Biochemist: An exposed phenylalanine sits in a loop of our target, a helix-turn-helix protein from Bacteroidota, between a long helix and a pair of strands.

The target sequence is: MQIEILTKEELQRFKFELIEEIKQTIRTDETVTNKQFLRSSEVRKLLKISSGTLQNLRIKGILPYEKIGGIFYYAHADIEQLLGEIGNS

The starting binder is: SMLEDAEELVKNAKSIDDFLEAMDMLAAFYDMLVEKYGLSSEHREIFRDLIAPIKYYIRKVAKNGKDPLRDARIIATLEAKFARKVLEKLQQ

Predicted complex (target, then binder):
Amino acid sequence: MQIEILTKEELQRFKFELIEEIKQTIRTDETVTNKQFLRSSEVRKLLKISSGTLQNLRIKGILPYEKIGGIFYYAHADIEQLLGEIGNS
Amino acid sequence: SMLEDAEELVKNAKSIDDFLEAMDMLAAFYDMLVEKYGLSSEHREIFRDLIAPIKYYIRKVAKNGKDPLRDARIIATLEAKFARKVLEKLQQ
């Protein structure tokens, strides 16, 4: 009975409603979905780099990140910007 | 409690860093809820998938907003209210 009080589907709906409210309140069209953020493994695959190289990019401040619960998250827009810069070196 | 501490930090915040700290406190609060109420790893993922863009968004209004602290407070306040809604739902 208590197990069904908060389903994964209901939590996803609450999250969507929150993000939409934020967008409308501050008048932005920026997406804040999980599709806009990548984990370290996805970034390594996309940039074709090693974990050590990714760590260096974080330490040097070249690639911005958010750290939550020991996990690194990277905005897709920041990855795309870095892809242009890597292609120039 | 964790939630009350985060709510107070949001209310009294004087800098963007205060709001970001409050979001980190809420992330820890969500991890505690997952353990306390036996929620799934998918619930934990959803909470983290929420916090990451919220922090990113707070940083963005800090750089580009006409009134950065006001906008950051709105965002952080909405997230804190969401956290309380989740807690209240679990306590039914």

Structural biologist: That is the target's Phe37, met by the binder's helix 3, while helices 3 and 4 together flank the target's long helix. Every structure and outcome here is computed, and none is measured.

Biochemist: In the binder, are Ala52→His, Lys60→Thr and Val86→Ile predicted to help or hurt?

Structural biologist: Neither, so the start remains the best design so far. In helix 3, His52 keeps target Tyr73 but loses Phe37, and Thr60 trades a salt bridge with target Glu30 for contact with Val32. In helix 4, Ile86 reaches target Leu6 and Phe14. Gains and losses may cancel.

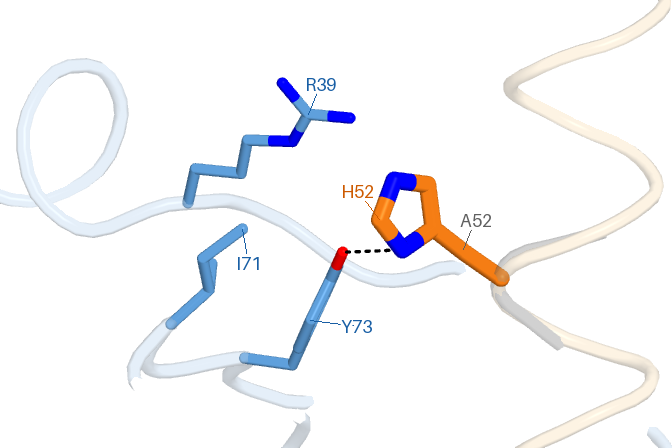
Ala52→His near target Arg39, Ile71 and Tyr73, with the old side chain gray, the new one orange and target residues blue. Only one of the repeated predictions is pictured each time, with dashes for its possible hydrogen bonds; a bond that most other predictions lack is treated as absent in the text.

Biochemist: Is the mutant with Leu50→Val, Asp71→Leu and Phe82→Met a predicted gain, a loss, or neutral?

Structural biologist: Neutral, and it is dropped. Val50 loses target Leu18, and Leu71 only grazes the target. Met82 covers target Phe14, Lys15 and Leu18 as phenylalanine does, suggesting that a flexible hydrophobic chain can serve there.

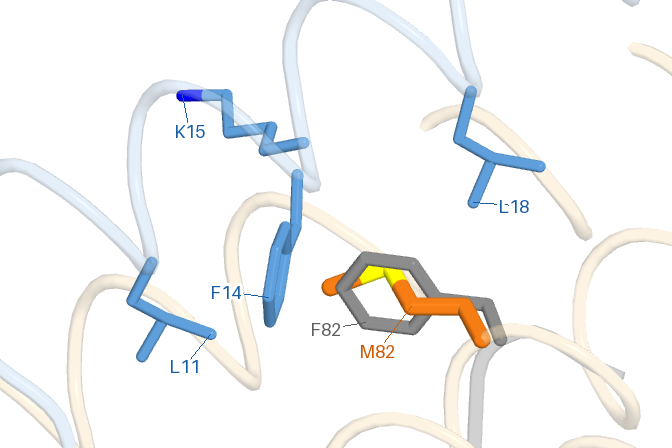
Phe82→Met beside target Leu11, Phe14, Lys15 and Leu18.

Biochemist: What would you anticipate from Tyr57→Trp, Lys60→Met and Leu78→Val?

Structural biologist: A predicted decline, so we keep the start. Originally Tyr57 hydrogen-bonds to target Thr28, Lys60 pairs with Glu30, and Leu78 rests against Glu21 and Ile22. The mutant has no reliable placement on the target, so contacts cannot explain the result.

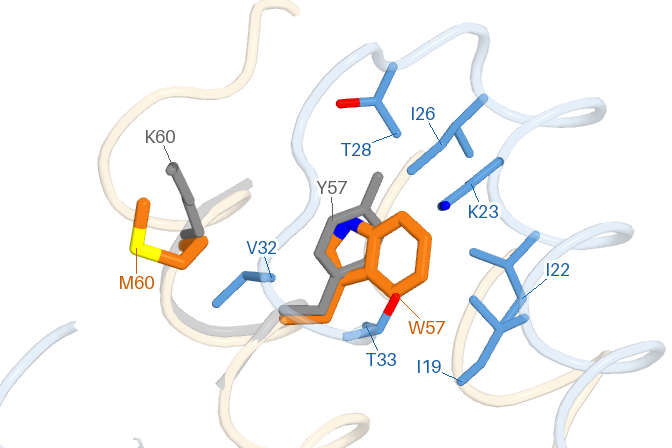
Tyr57→Trp and Lys60→Met, with target Ile22, Ile26, Thr28 and Val32.

Biochemist: Does Ala52→Leu alone help or hurt?

Structural biologist: It helps in the prediction, giving the best design so far. Alanine touches target Phe37 and Tyr73; leucine keeps both and adds Glu66 and Ile68 on the strands. It probably fills a largely hydrophobic hollow that the more polar histidine spans less well.

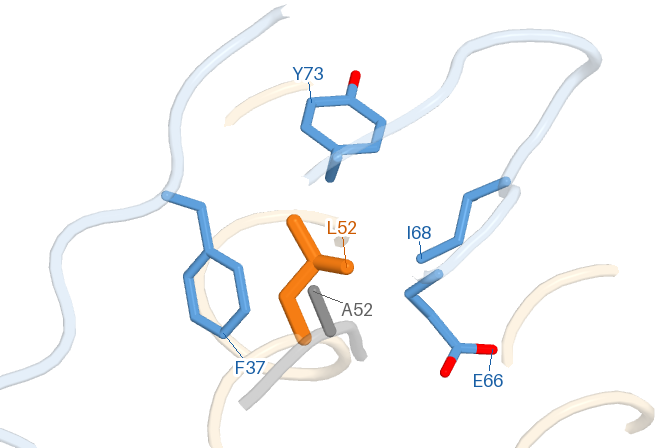
Ala52→Leu among target Phe37, Glu66, Ile68 and Tyr73.

Biochemist: How would you label Ile46→Val, Pro53→Gln and Tyr57→Arg, all in helix 3?

Structural biologist: A predicted gain, and all are carried forward. Val46 releases target Lys8 but keeps Leu11, Gln12 and Lys15. Gln53 leaves target Phe37 and hydrogen-bonds to the backbone of Lys35, which proline cannot do. Arg57 makes only glancing contacts, while binder Asp49 gains a salt bridge with target Lys15. Removing a helical proline may also help, but no mutation is isolated.

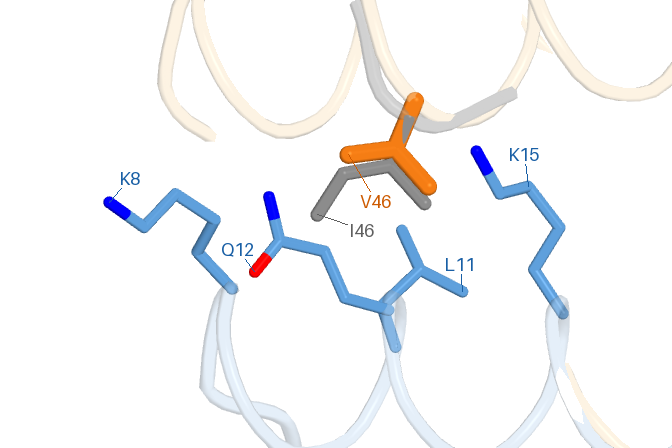
Ile46→Val beside target Lys8, Leu11, Gln12 and Lys15.

Biochemist: What do you expect from adding Leu50→Ala, Ile75→Val and Glu79→His?

Structural biologist: A modelled improvement, and the new best design so far. Ala50 gives up target Leu18, which His79 in helix 4 and binder Ile54 now contact. Val75 retains target Ile22 and Ile26. Replacing a charge beside Leu18 and trimming nearby bulk may let the helices fit better.

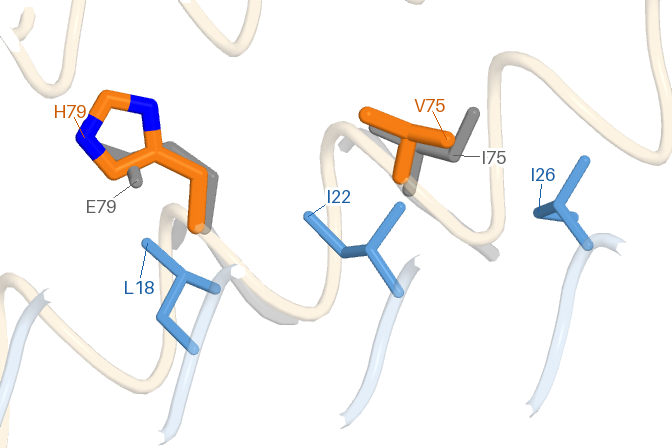
Ile75→Val and Glu79→His along target Leu18, Ile22 and Ile26.

Biochemist: Do Tyr56→Phe, Val61→Phe and Leu78→Met help or hurt?

Structural biologist: They are predicted to hurt, and are set aside. Phe61 leans more fully on target Ile26 and Met78 adds Thr25. But Phe56 loses target Lys35, and binder Gln53 loses its backbone hydrogen bond. The added bulk may cost helix 3 its hold on that loop.

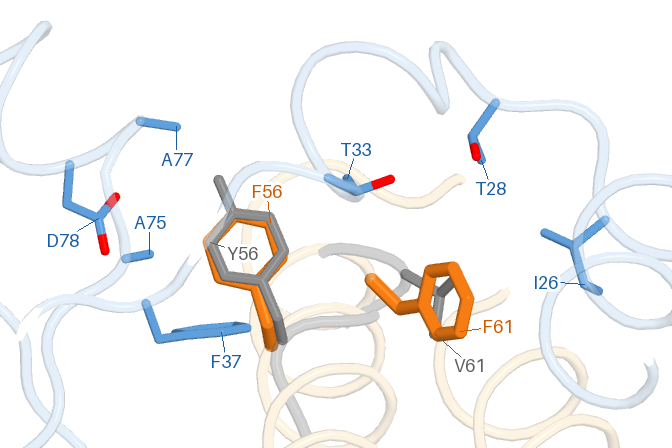
Tyr56→Phe and Val61→Phe, with target Ile26, Phe37, Ala75 and Asp78.

Biochemist: Gain, loss or neutral for Val46→Ile, Leu69→Pro and Val75→Ile?

Structural biologist: A computed loss, so both valines stay. Ile46 regains target Lys8 and Ile75 keeps valine's partners, so contacts explain little. Position 69 has no lasting target contact, but proline there could disturb helix 4.

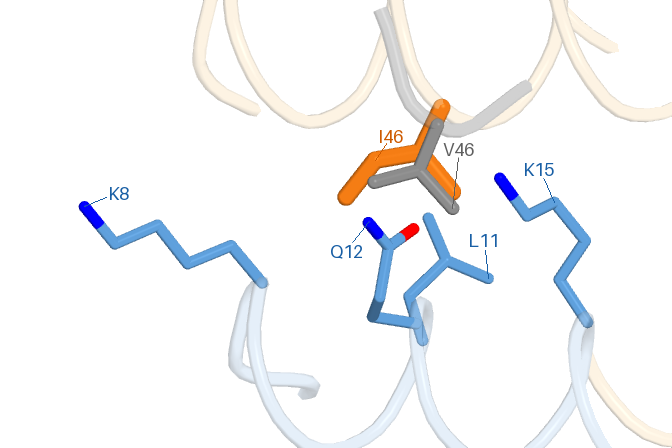
Val46→Ile beside target Lys8, Leu11, Gln12 and Lys15.

Biochemist: What would you anticipate from Ile51→Leu, Gln53→Leu and His79→Tyr?

Structural biologist: A large predicted decline, and none is kept. Leu51 still meets target Ile68, and Tyr79 still meets Leu18. Leu53 touches target Lys35 and Phe37, but its side chain cannot hydrogen-bond to the loop backbone. Binder Asp49 also loses its salt bridge, so the lost polar contacts are plausible causes.

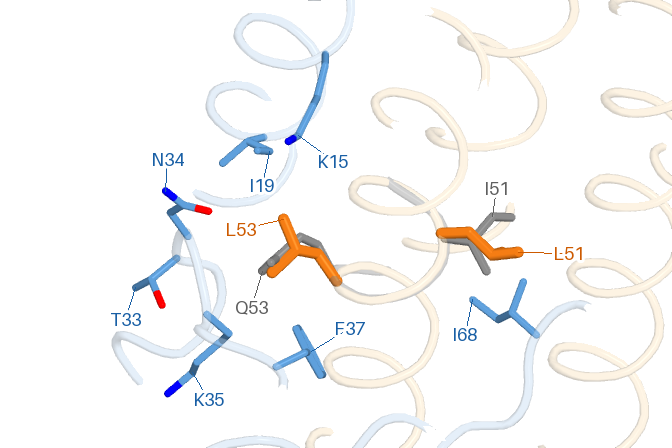
Gln53→Leu and Ile51→Leu, with target Asn34, Lys35, Phe37 and Ile68.

Biochemist: Would Phe47→Arg, Ala50→Glu and Val61→Ile help or hurt?

Structural biologist: Hurt badly, by prediction, so they are discarded. Arg47 replaces hydrophobic packing against target Leu11 with a hydrogen bond to its backbone. Glu50 touches target Lys15, as alanine does, without forming a salt bridge, and Ile61 still just brushes Ile26. Burying charges against this greasy helix face is probably costly.

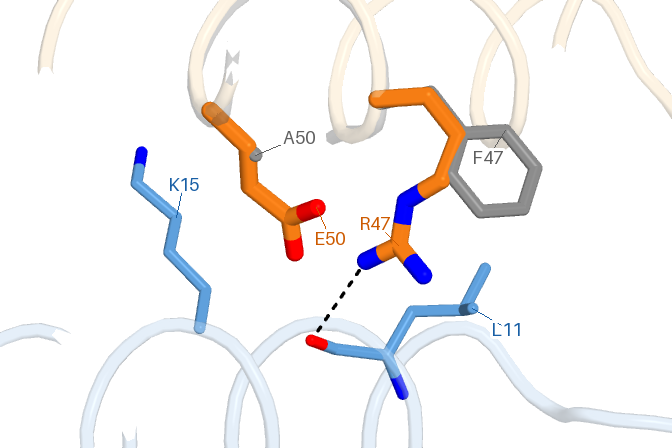
Ala50→Glu and Phe47→Arg facing target Leu11 and Lys15.

Biochemist: How would you label Arg48→Lys by itself?

Structural biologist: A predicted loss, so arginine stays. From helix 3, it lies against target Ile68 and hydrogen-bonds to Tyr73, whereas lysine merely touches Tyr73. The charge is unchanged, so the reach and shape of the guanidinium group appear to matter.

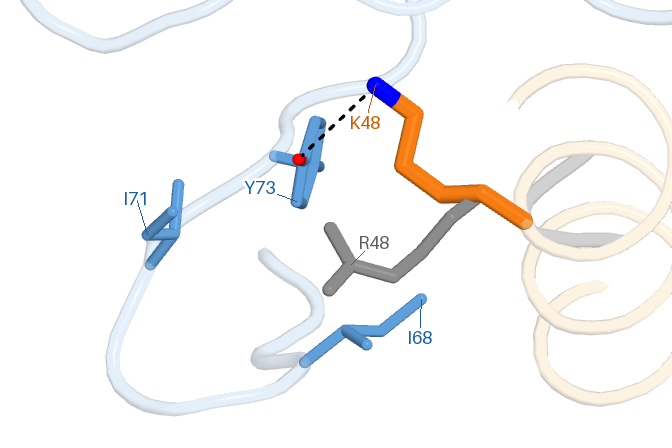
Arg48→Lys near target Ile68, Ile71 and Tyr73.

Biochemist: And your expectation for Glu42→Phe, Tyr56→Leu and His79→Phe?

Structural biologist: A steep decline in predicted binding, and we keep none. Phe42 adds target Gln12, though neighboring binder His43 loses Thr7 and Lys8. Phe79 keeps target Leu18. Leu56 loses target Phe37 and Ala75, perhaps because it lacks tyrosine's long, flat surface.

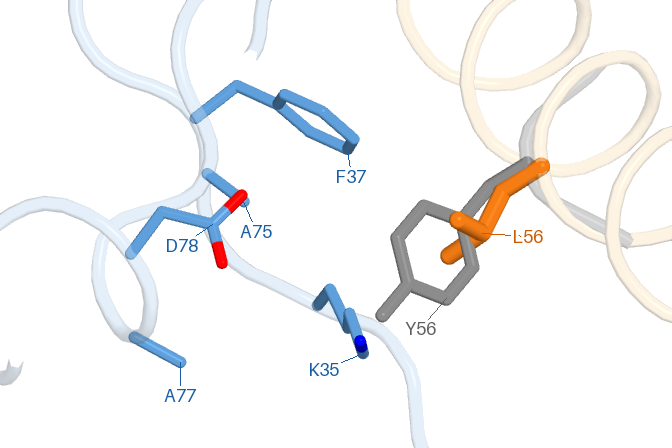
Tyr56→Leu near target Lys35, Phe37 and Ala75.

Biochemist: Do Gln53→Asp, Ile74→Lys and Val75→Ile help or hurt?

Structural biologist: They hurt in the model and are dropped. Asp53 touches target Ile19 instead of Asn34 and Lys35; a carboxylate cannot donate a hydrogen bond as glutamine's amide can. Binder Asp49 again loses its salt bridge. Lys74 and Ile75 keep their contacts, though lysine brings charge beside target Ile26.

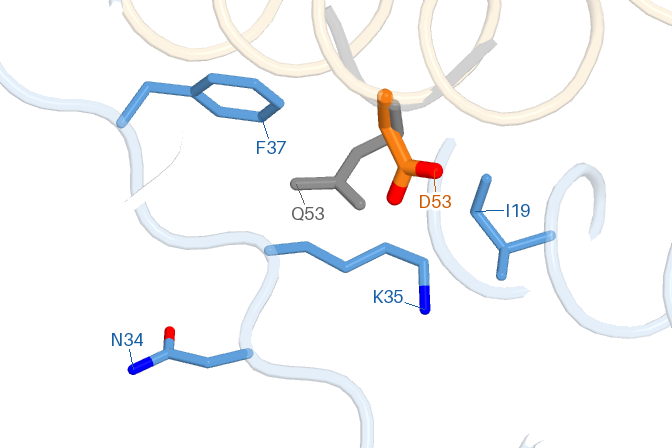
Gln53→Asp among target Ile19, Asn34, Lys35 and Phe37.

Biochemist: Is the mutant with Glu42→Lys, Lys55→Asp and Gln92→Arg a gain, a loss, or neutral?

Structural biologist: A large predicted loss, so it goes no further. Asp55, in helix 3, turns a salt bridge with target Glu66 into a meeting of like charges. Lys42 likewise sits against target Lys8, while the terminal Arg92 only skims Gln2. Repulsion is the likely explanation.

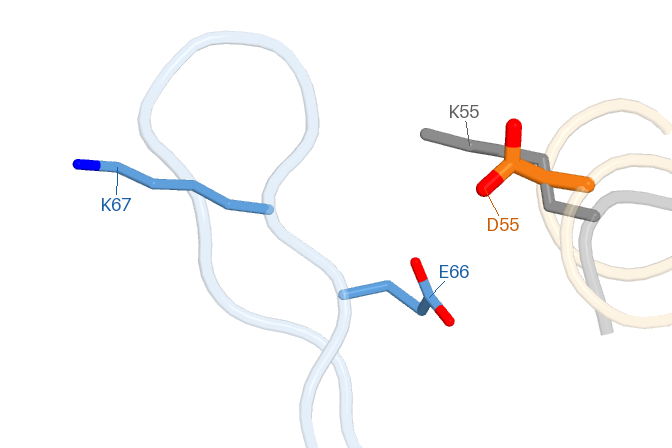
Lys55→Asp near target Glu66 and Lys67.

Biochemist: What would you anticipate from Tyr30→His, Phe47→Leu and Ile54→Met?

Structural biologist: A predicted improvement, making this the best design so far. His30, in helix 2, has no persistent target contact. Leu47 preserves the hydrophobic contact with target Leu11, which binder Val86 now joins. Met54 extends from target Leu18 to Ile22. Closer packing along that helix could explain it, though the credit cannot be divided.

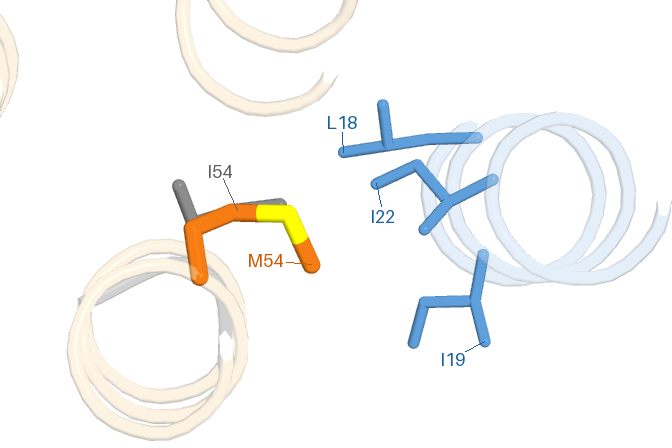
Ile54→Met beside target Leu18, Ile19 and Ile22.

Biochemist: Do Ala27→Gly, Arg57→Glu and Leu90→Ala help or hurt?

Structural biologist: The prediction is that they hurt, so none stays. By now Arg57 hydrogen-bonds to target Asn34 and the Thr31 backbone; Glu57 only touches Val32. Ala90 largely lets go of target Leu6, and Gly27 loses a faint contact with Ile68 and may loosen helix 2. Any of these could contribute.

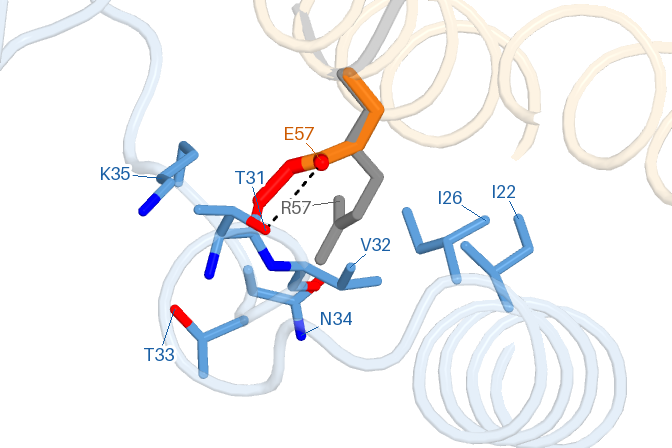
Arg57→Glu near target Thr31, Val32, Thr33 and Asn34.

Biochemist: How would you label Glu42→Asp alone?

Structural biologist: Neutral in the prediction, so glutamate remains. Either acid lies against target Lys8, suggesting that length matters little here. Binder His43 loses its hydrogen bond to the Lys8 backbone without evident cost.

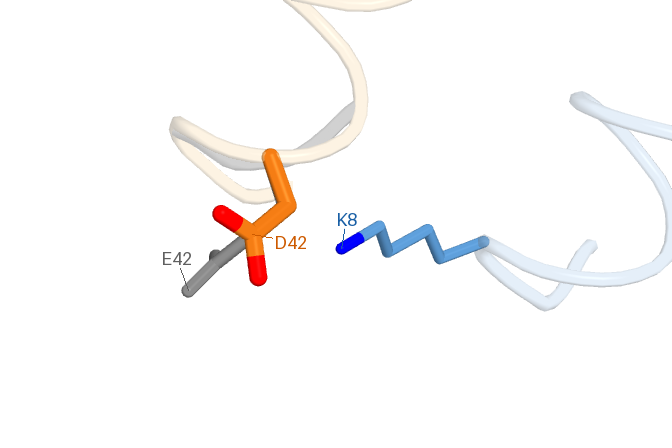
Glu42→Asp beside target Lys8.

Biochemist: What do you expect from Tyr56→His, Arg59→Lys and Asn64→Ser?

Structural biologist: A large predicted decline, and they are rejected. Lys59 preserves the salt bridge with target Glu66, and Ser64 loses only a light touch on Glu30. His56, like leucine, loses target Phe37 and Ala75, while binder Arg57 loses its bond to Asn34. Position 56 is the main suspect, though it never changes alone.

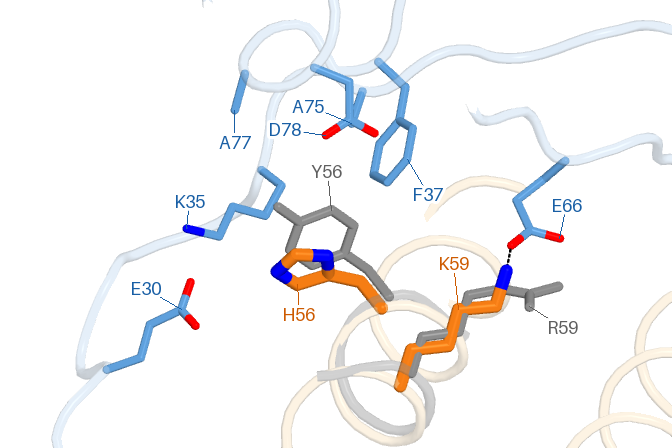
Tyr56→His and Arg59→Lys, with target Lys35, Phe37, Glu66 and Ala75.

Biochemist: Which design comes out best overall?

Structural biologist: The one combining Tyr30→His, Ile46→Val, Phe47→Leu, Leu50→Ala, Ala52→Leu, Pro53→Gln, Ile54→Met, Tyr57→Arg, Ile75→Val and Glu79→His. It is predicted to bind far better than the start, with a confidently modelled interface.

Its sequence is: SMLEDAEELVKNAKSIDDFLEAMDMLAAFHDMLVEKYGLSSEHREVLRDAILQMKYRIRKVAKNGKDPLRDARIVATLHAKFARKVLEKLQQ

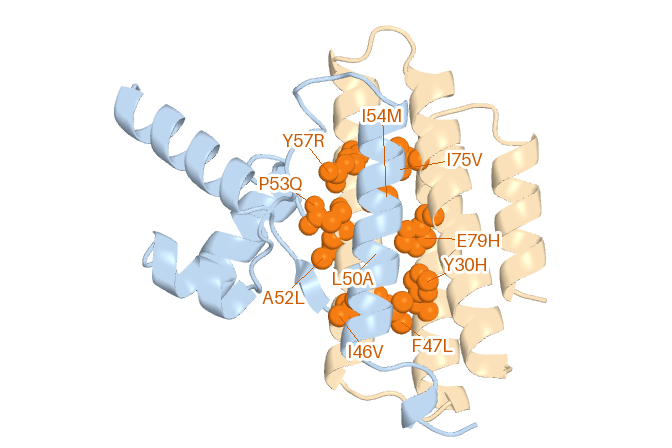
The final complex, with the target pale blue, the binder pale orange and side chains that differ from the start as orange spheres.

Biochemist: So what does this target want from a binder?

Structural biologist: The predictions favor a mostly hydrophobic surface against the target's Leu11, Phe14, Leu18 and Ile22. The binder supplies it with Leu47, Met54, Leu78 and Phe82, alongside His79 and small residues at 46, 50 and 75. Around the target's Phe37 and strands, they favor binder Leu52 and Arg48, each supported by a single mutation, and Tyr56.

They also favor hydrogen-bond donors at binder 53 and 57 for the target's loop, Lys55 and Arg59 opposite target Glu66, and Asp49 opposite target Lys15. They disfavor charges at binder 47 and 50, an acid at 55, smaller side chains at 56 and proline within helices, although those lessons come from combined mutations.